# Mutating a minibinder against a bacterial DUF2203 domain-containing protein

Target sequence: MSAVPFRRYFTVEEARALLPTLRPLIQRVQQIAHELGADFGQRKLLSVWSRAIENGGNPLASRLWKCLHELMECLQQIHATGALVKDVRLGLVDFPHWRDGRAVFLCWRCDEDDIYFWHELDAGYRGRQPL

Starting binder: MNFFDLLNPTFYKLAVLVYRDAAKEAAKTGDKKELREMQKSAIRFYRESKDAGISDEDIKELAELIAEIDALLER

All structures and binding outcomes here are predictions from a modeled interface, not measurements.

## Along the two binder helices

What does p.Met38Ile/p.Arg44Lys do in helix 2? The pair is predicted to be harmless, and the starting design remains the parent. Ile38 rests against target Trp65 as methionine does. Lys44 keeps the salt bridge to target Glu73 and, in a shifted pose, adds contacts with Met72 and Gln76. Conserving hydrophobicity and charge may be enough here.

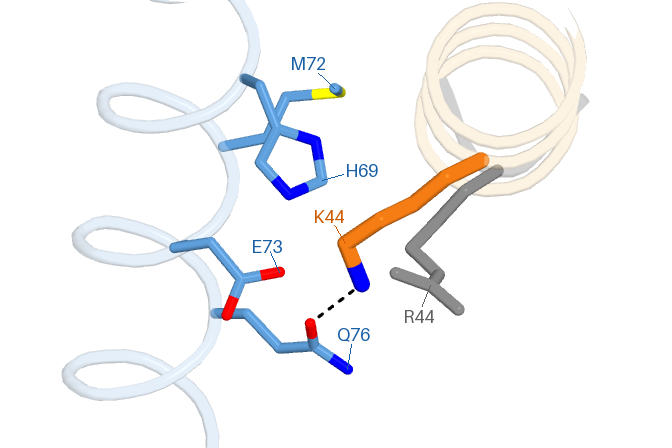
p.Arg44Lys near target Met72, Glu73 and Gln76, with the old side chain gray, the new one orange and target residues blue. These views use one predicted model apiece and draw its polar contacts as dashes; the text follows the consensus of the predictions, so the two can differ.

How does p.Thr10Glu/p.Leu17Asn fare in helix 1? It is expected to help and becomes the parent. The binder shifts: position 10 gives up target Leu46, and position 17 trades packing against target Ile53 for a glancing touch of Trp49. These contacts do not explain the gain, and neither mutation can be credited alone.

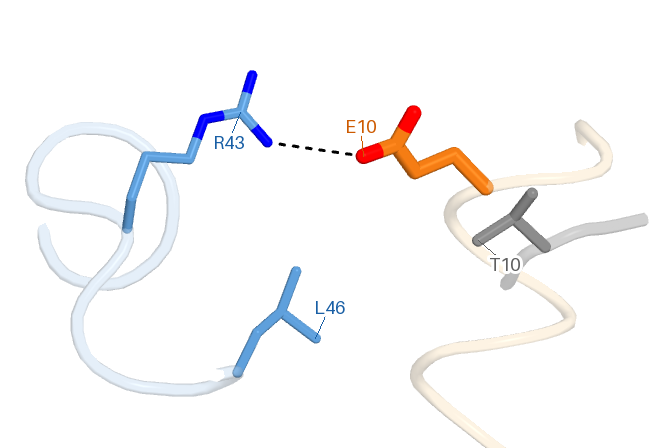
p.Thr10Glu beside target Arg43 and Leu46.

What about p.Asp21Gln, farther along helix 1? Predicted binding is about the same, so the parent stays. The longer, neutral side chain contacts target Ile53 instead of Ala61, apparently an even exchange.

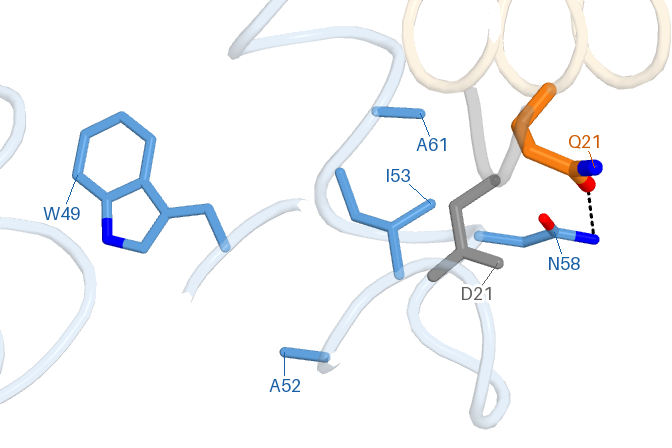
p.Asp21Gln near target Ile53 and Ala61.

What follows from p.Leu14Lys/p.Ala22Leu in the same helix? This mutant is a far poorer predicted binder and is dropped. In the parent, Leu14 meets target Phe40 and Trp49, while Ala22 sits against target Ala61 and Trp65. The mutant cannot be placed reliably. A charge among aromatic rings, crowding at position 22, or both could be responsible.

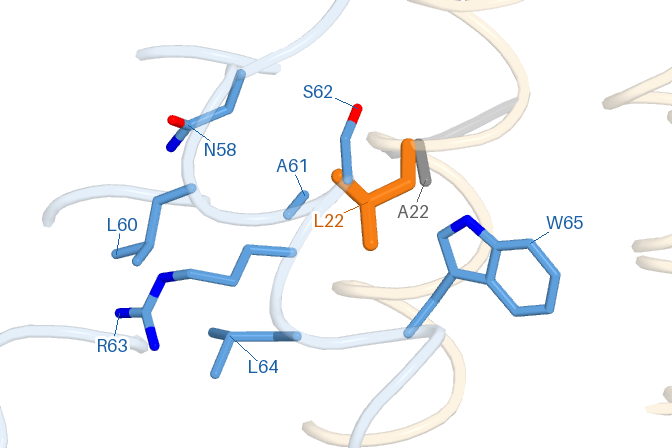
p.Ala22Leu overlaid on the parent's pose, near target Ala61 and Trp65.

Does p.Phe45Val in helix 2 change anything? It is expected to reduce affinity and is not kept. Valine still touches target Met72, but probably covers it less fully than the ring does. Binder Phe11 and Val18 also lose target Leu71 and Trp49, respectively.

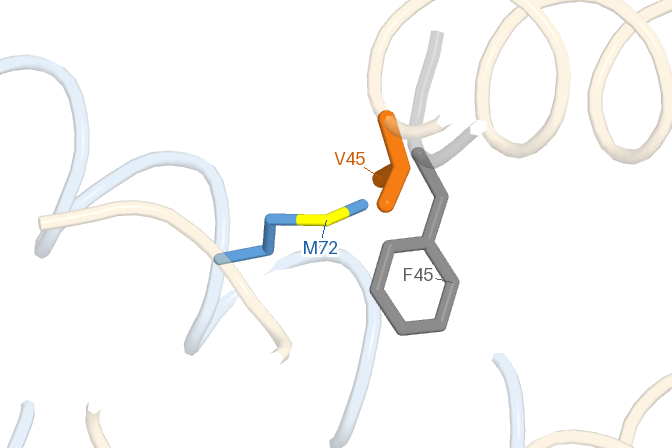
p.Phe45Val next to target Met72.

## The start of helix 1 and the N-terminal loop

What happens with p.Phe11Gln, early in helix 1? It is expected to enhance affinity greatly, and this mutant becomes the parent. Phe11 lies against target Leu68 and Leu71. In a shifted pose, Gln11 instead meets target Lys44 and Leu46, hydrogen bonding to Ser50 and the backbone of Leu45 and Leu46. An amide can both donate and accept hydrogen bonds, which likely suits this target loop. Meanwhile, binder Phe3 leaves target Leu75 and His79 for Leu45, Leu68 and Leu71, taking over the vacated hydrophobic patch.

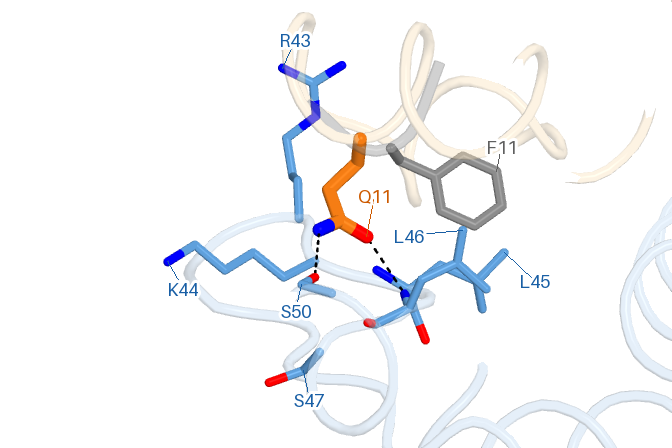
p.Phe11Gln with target Lys44, Leu45, Leu46 and Ser50.

How does the binder's first residue respond to p.Met1Pro? The mutation is predicted to be very harmful. Met1 nestles against target Val85 and Val88, and its backbone hydrogen bonds to His79 and Val85. Proline retains only the His79 bond, and the binder loop loses bonds to target Arg43. The short, rigid ring probably cannot replace methionine as an anchor, and Met1 stays.

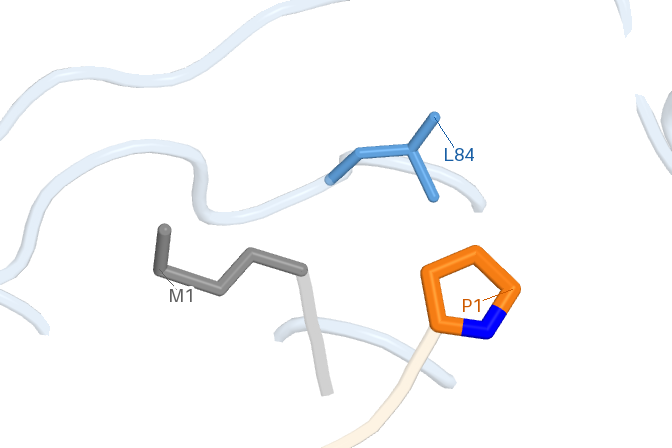
p.Met1Pro near target Leu84.

And p.Met1Asn at the same position? It is also expected to hurt badly and is discarded. Asparagine keeps the backbone bond to target His79 and touches Leu84, but loses both valines. Together, these mutants suggest that the site favors a long, nonpolar side chain.

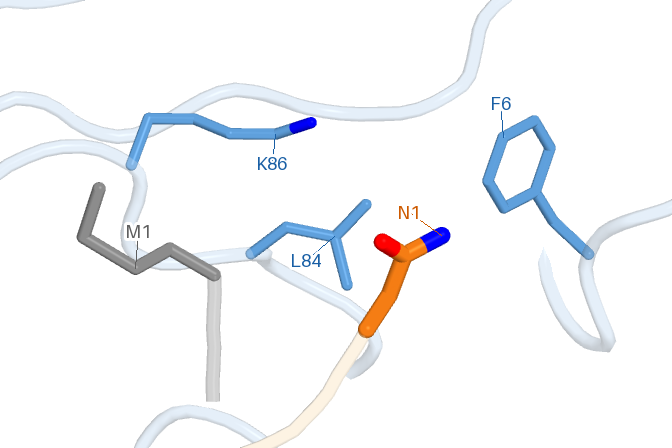
p.Met1Asn near target Leu84 and Lys86.

## Helix 2 and the N-terminal loop

What is the effect of p.Arg44Ser in helix 2? It is expected to reduce affinity sharply, so arginine remains. The salt bridge to target Glu73 disappears, and serine only grazes Gln76. The pose moves, and the binder loop loses bonds to target Arg43. Since an earlier mutant with Lys44 holds steady, a long, positive side chain seems to be what matters.

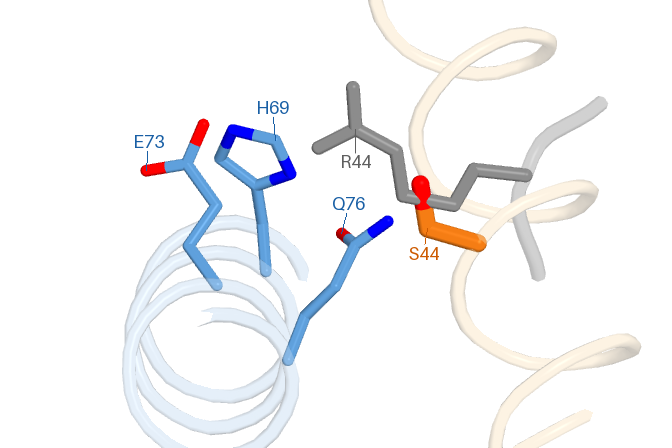
p.Arg44Ser with target Glu73 and Gln76.

Where does p.Asn2Tyr, in the loop, leave the design? It gives a much poorer predicted binder and is set aside. Asn2 only brushes target Leu75 and His79, whereas tyrosine packs against His79 and hydrogen bonds to it. Binder Glu34 loses its bond to target Ser62, but the contacts hardly explain so large a drop.

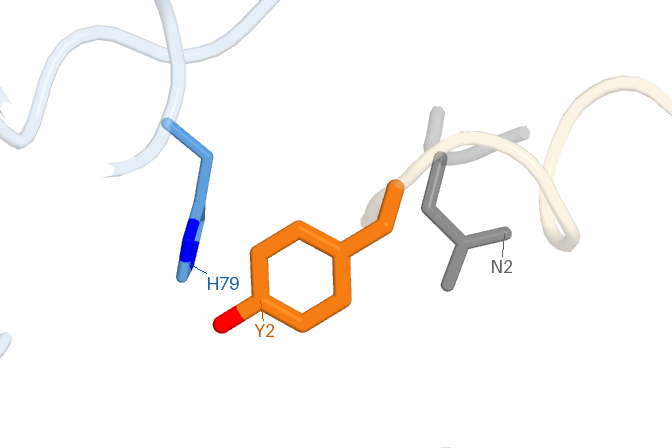
p.Asn2Tyr beside target His79.

What about p.Phe3Leu next door? It is predicted to be harmless, with no gain to carry forward. Leucine keeps target Leu71 and Met72 while giving up Leu45 and Leu68, and binder Arg44 picks up a contact with Met72. A smaller hydrophobic residue appears sufficient here.

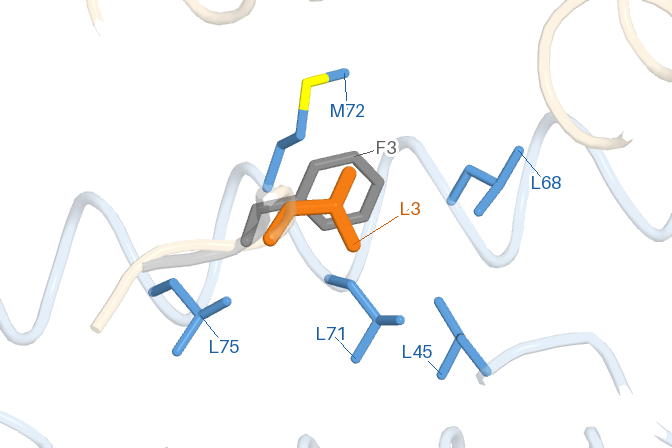
p.Phe3Leu among target Leu45, Leu68, Leu71 and Met72.

How does helix 2 take p.Glu37Trp? The mutation is expected to hurt considerably and is not adopted. Glutamate scarcely reaches target Trp65, while tryptophan lies against both Trp65 and His69. However, the binder shifts and its loop loses contacts with target Arg43 and Leu45. Local bulk may come at the cost of the fit elsewhere.

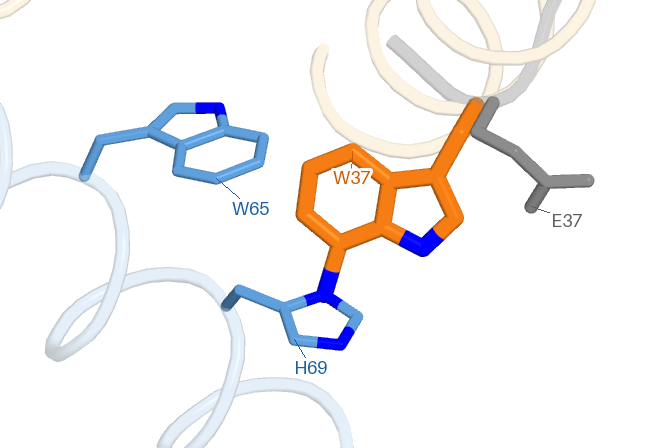
p.Glu37Trp beside target Trp65 and His69.

What does p.Glu34Tyr do one turn earlier? It is predicted to be strongly harmful, leaving the parent in place. Tyrosine preserves the packing and hydrogen bond with target Trp65, but loses the bond to Ser62 and replaces the Lys66 salt bridge with simple packing. The negative charge is probably important.

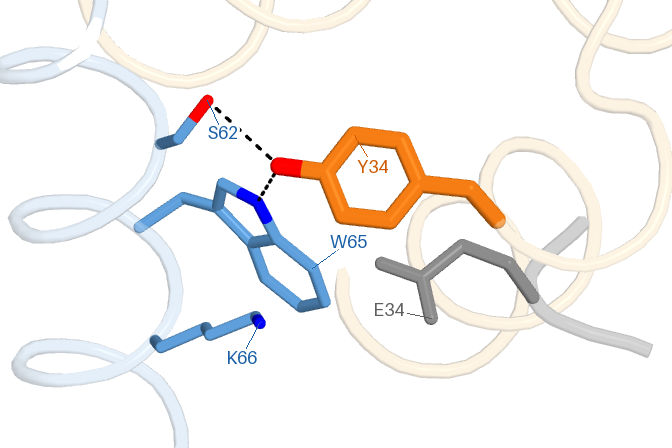
p.Glu34Tyr with target Ser62, Trp65 and Lys66.

How does p.Phe45Lys, later in helix 2, compare with the parent? It is a far poorer predicted binder and is dropped. Phe45 covers target Met72, whereas the mutant has no dependable pose. Taken with the valine result, this suggests that position 45 needs both size and nonpolar character.

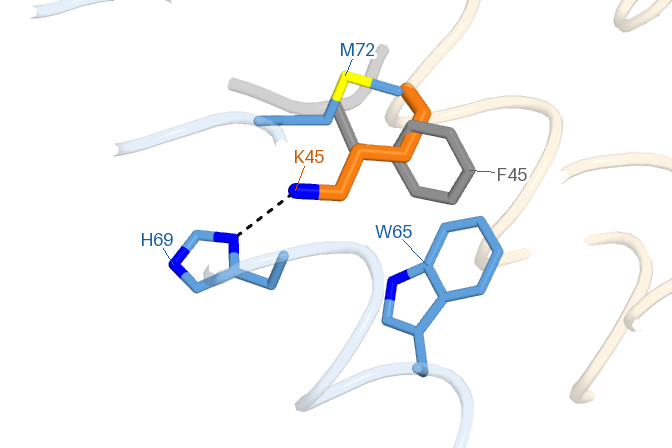
p.Phe45Lys near target His69 and Met72.

## Across the target's loop and Trp65 helix

What comes of p.Leu14Gln/p.Lys28Arg in helix 1? The pair is expected to hurt, and neither mutation is kept. Position 14 moves from target Ser50, Ile53 and Glu54 to Leu46 and Trp49, while the binder loop loses backbone bonds. Position 28 makes no lasting contact either way, so losing leucine is the likelier cause, though it is not tested alone.

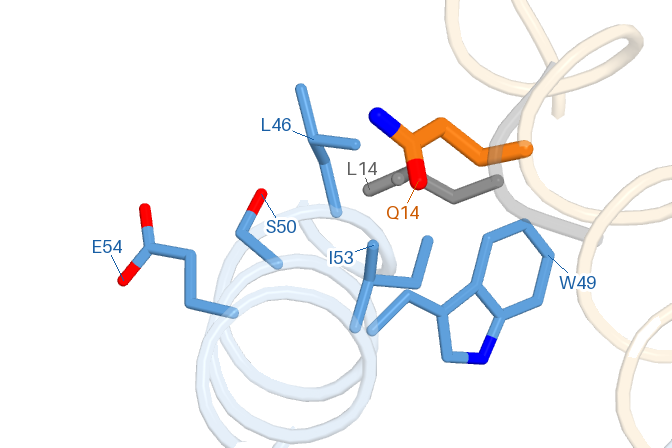
p.Leu14Gln among target Leu46, Trp49, Ser50 and Ile53.

What does p.Gln11Arg/p.Asp21Phe bring to the same helix? It is expected to reduce affinity greatly, so the parent stands. Arg11 bonds to the backbone of target Phe40 and Gly41, abandoning glutamine's network with Leu45, Leu46 and Ser50. Phe21 meets target Ile53, where aspartate only skims Asn58 and Ala61. The lost network is a plausible cause, but either mutation could contribute.

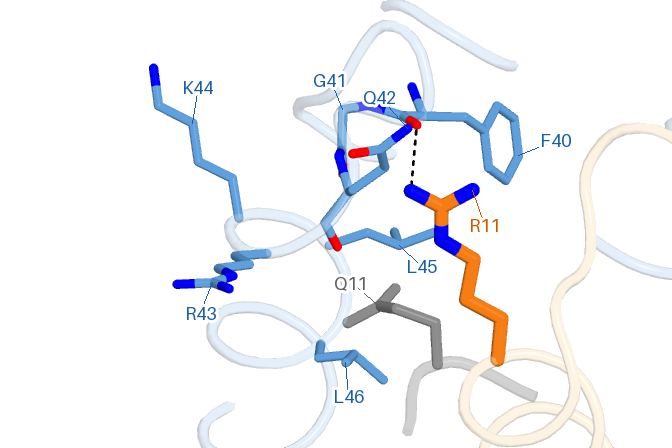
p.Gln11Arg along the target stretch from Phe40 to Leu46.

How does p.Met38Gln fare in helix 2? It is predicted to be very harmful and is discarded. Methionine leans on target Trp65, while the mutant yields no trustworthy pose. Glutamine is similar in size, and isoleucine is tolerated in an earlier pair, so polarity against the indole ring is the likely problem.

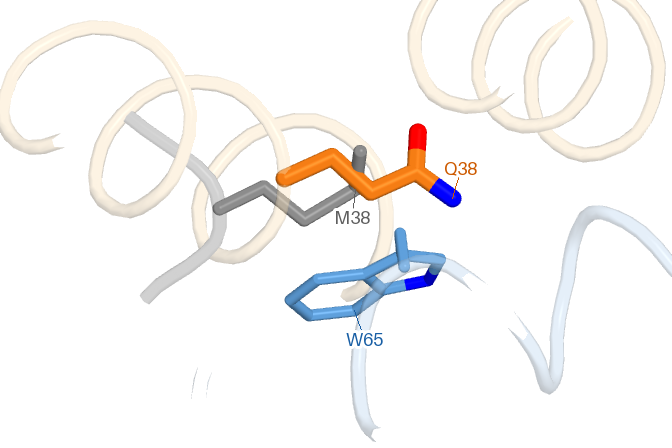
p.Met38Gln next to target Trp65.

What happens when p.Met1Gln/p.Met38Ile alters the loop and helix 2 together? The result is a much poorer predicted binder, and the parent is retained. Ile38 maintains contact with target Trp65, but Gln1 exchanges target His79, Val85 and Val88 for Leu84 as the pose shifts. The earlier mutants point toward position 1, although Ile38 is never tested alone.

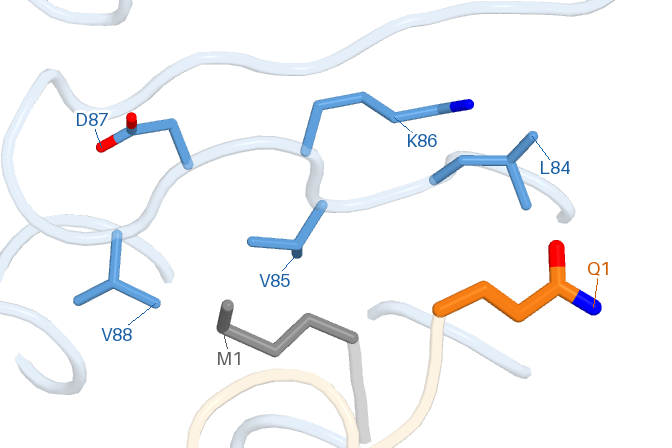
p.Met1Gln near target Leu84, Val85 and Val88.

And p.Leu7Met/p.Tyr19Trp, in the loop and helix 1? This pair is expected to hurt severely and is not kept. In the parent, Leu7 touches target Leu45 and bonds through its backbone to Arg43, while Tyr19 rests on target Trp65 and Leu68. No convincing placement emerges for the mutant. Tryptophan may be too bulky, but the two effects cannot be separated.

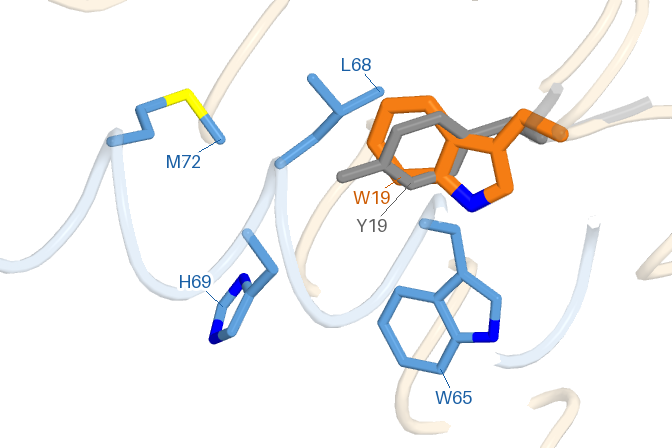
p.Tyr19Trp overlaid on the parent's pose, near target Trp65 and Leu68.

## The whole interface

The best design carries p.Thr10Glu/p.Phe11Gln/p.Leu17Asn and is a far better predicted binder than the start, with a confidently modeled interface.

Final binder: MNFFDLLNPEQYKLAVNVYRDAAKEAAKTGDKKELREMQKSAIRFYRESKDAGISDEDIKELAELIAEIDALLER

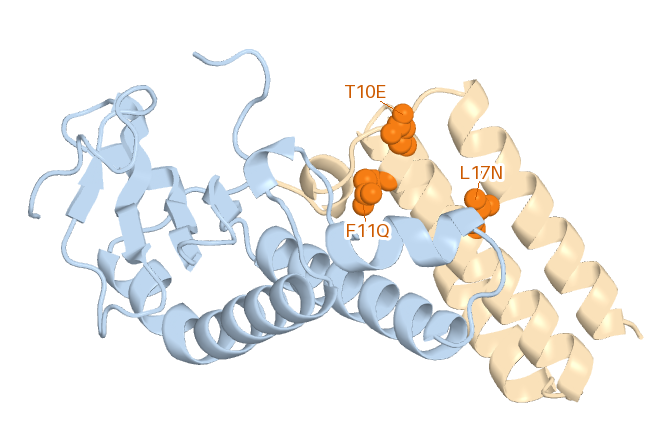
The final complex, with the target pale blue, the binder pale orange and side chains that differ from the start as orange spheres.

The predictions favor a nonpolar binder face over target Trp65, Leu68 and Met72, supplied by Phe3, Val18, Tyr19, Ala22, Met38 and Phe45. Leucine can serve at position 3, while position 45 prefers the large ring and position 38 a hydrophobic chain. Met1 appears to anchor the binder's end on target Val85 and Val88, and leucine seems preferable at position 14.

Around this face, the predictions favor well-matched polar groups: glutamine at binder position 11 for the target's loop backbone and Ser50, an acid at 34 for target Lys66, and a long basic residue at 44 for target Glu73. They disfavor polar residues in the hydrophobic face, loss of either salt bridge, and bulky aromatics at positions 2 and 37. Many poorer predicted binders lose the binder loop's contacts with target Arg43 and Leu45, even when the mutation lies far away, so any new contact should be weighed against what the rest of the interface gives up.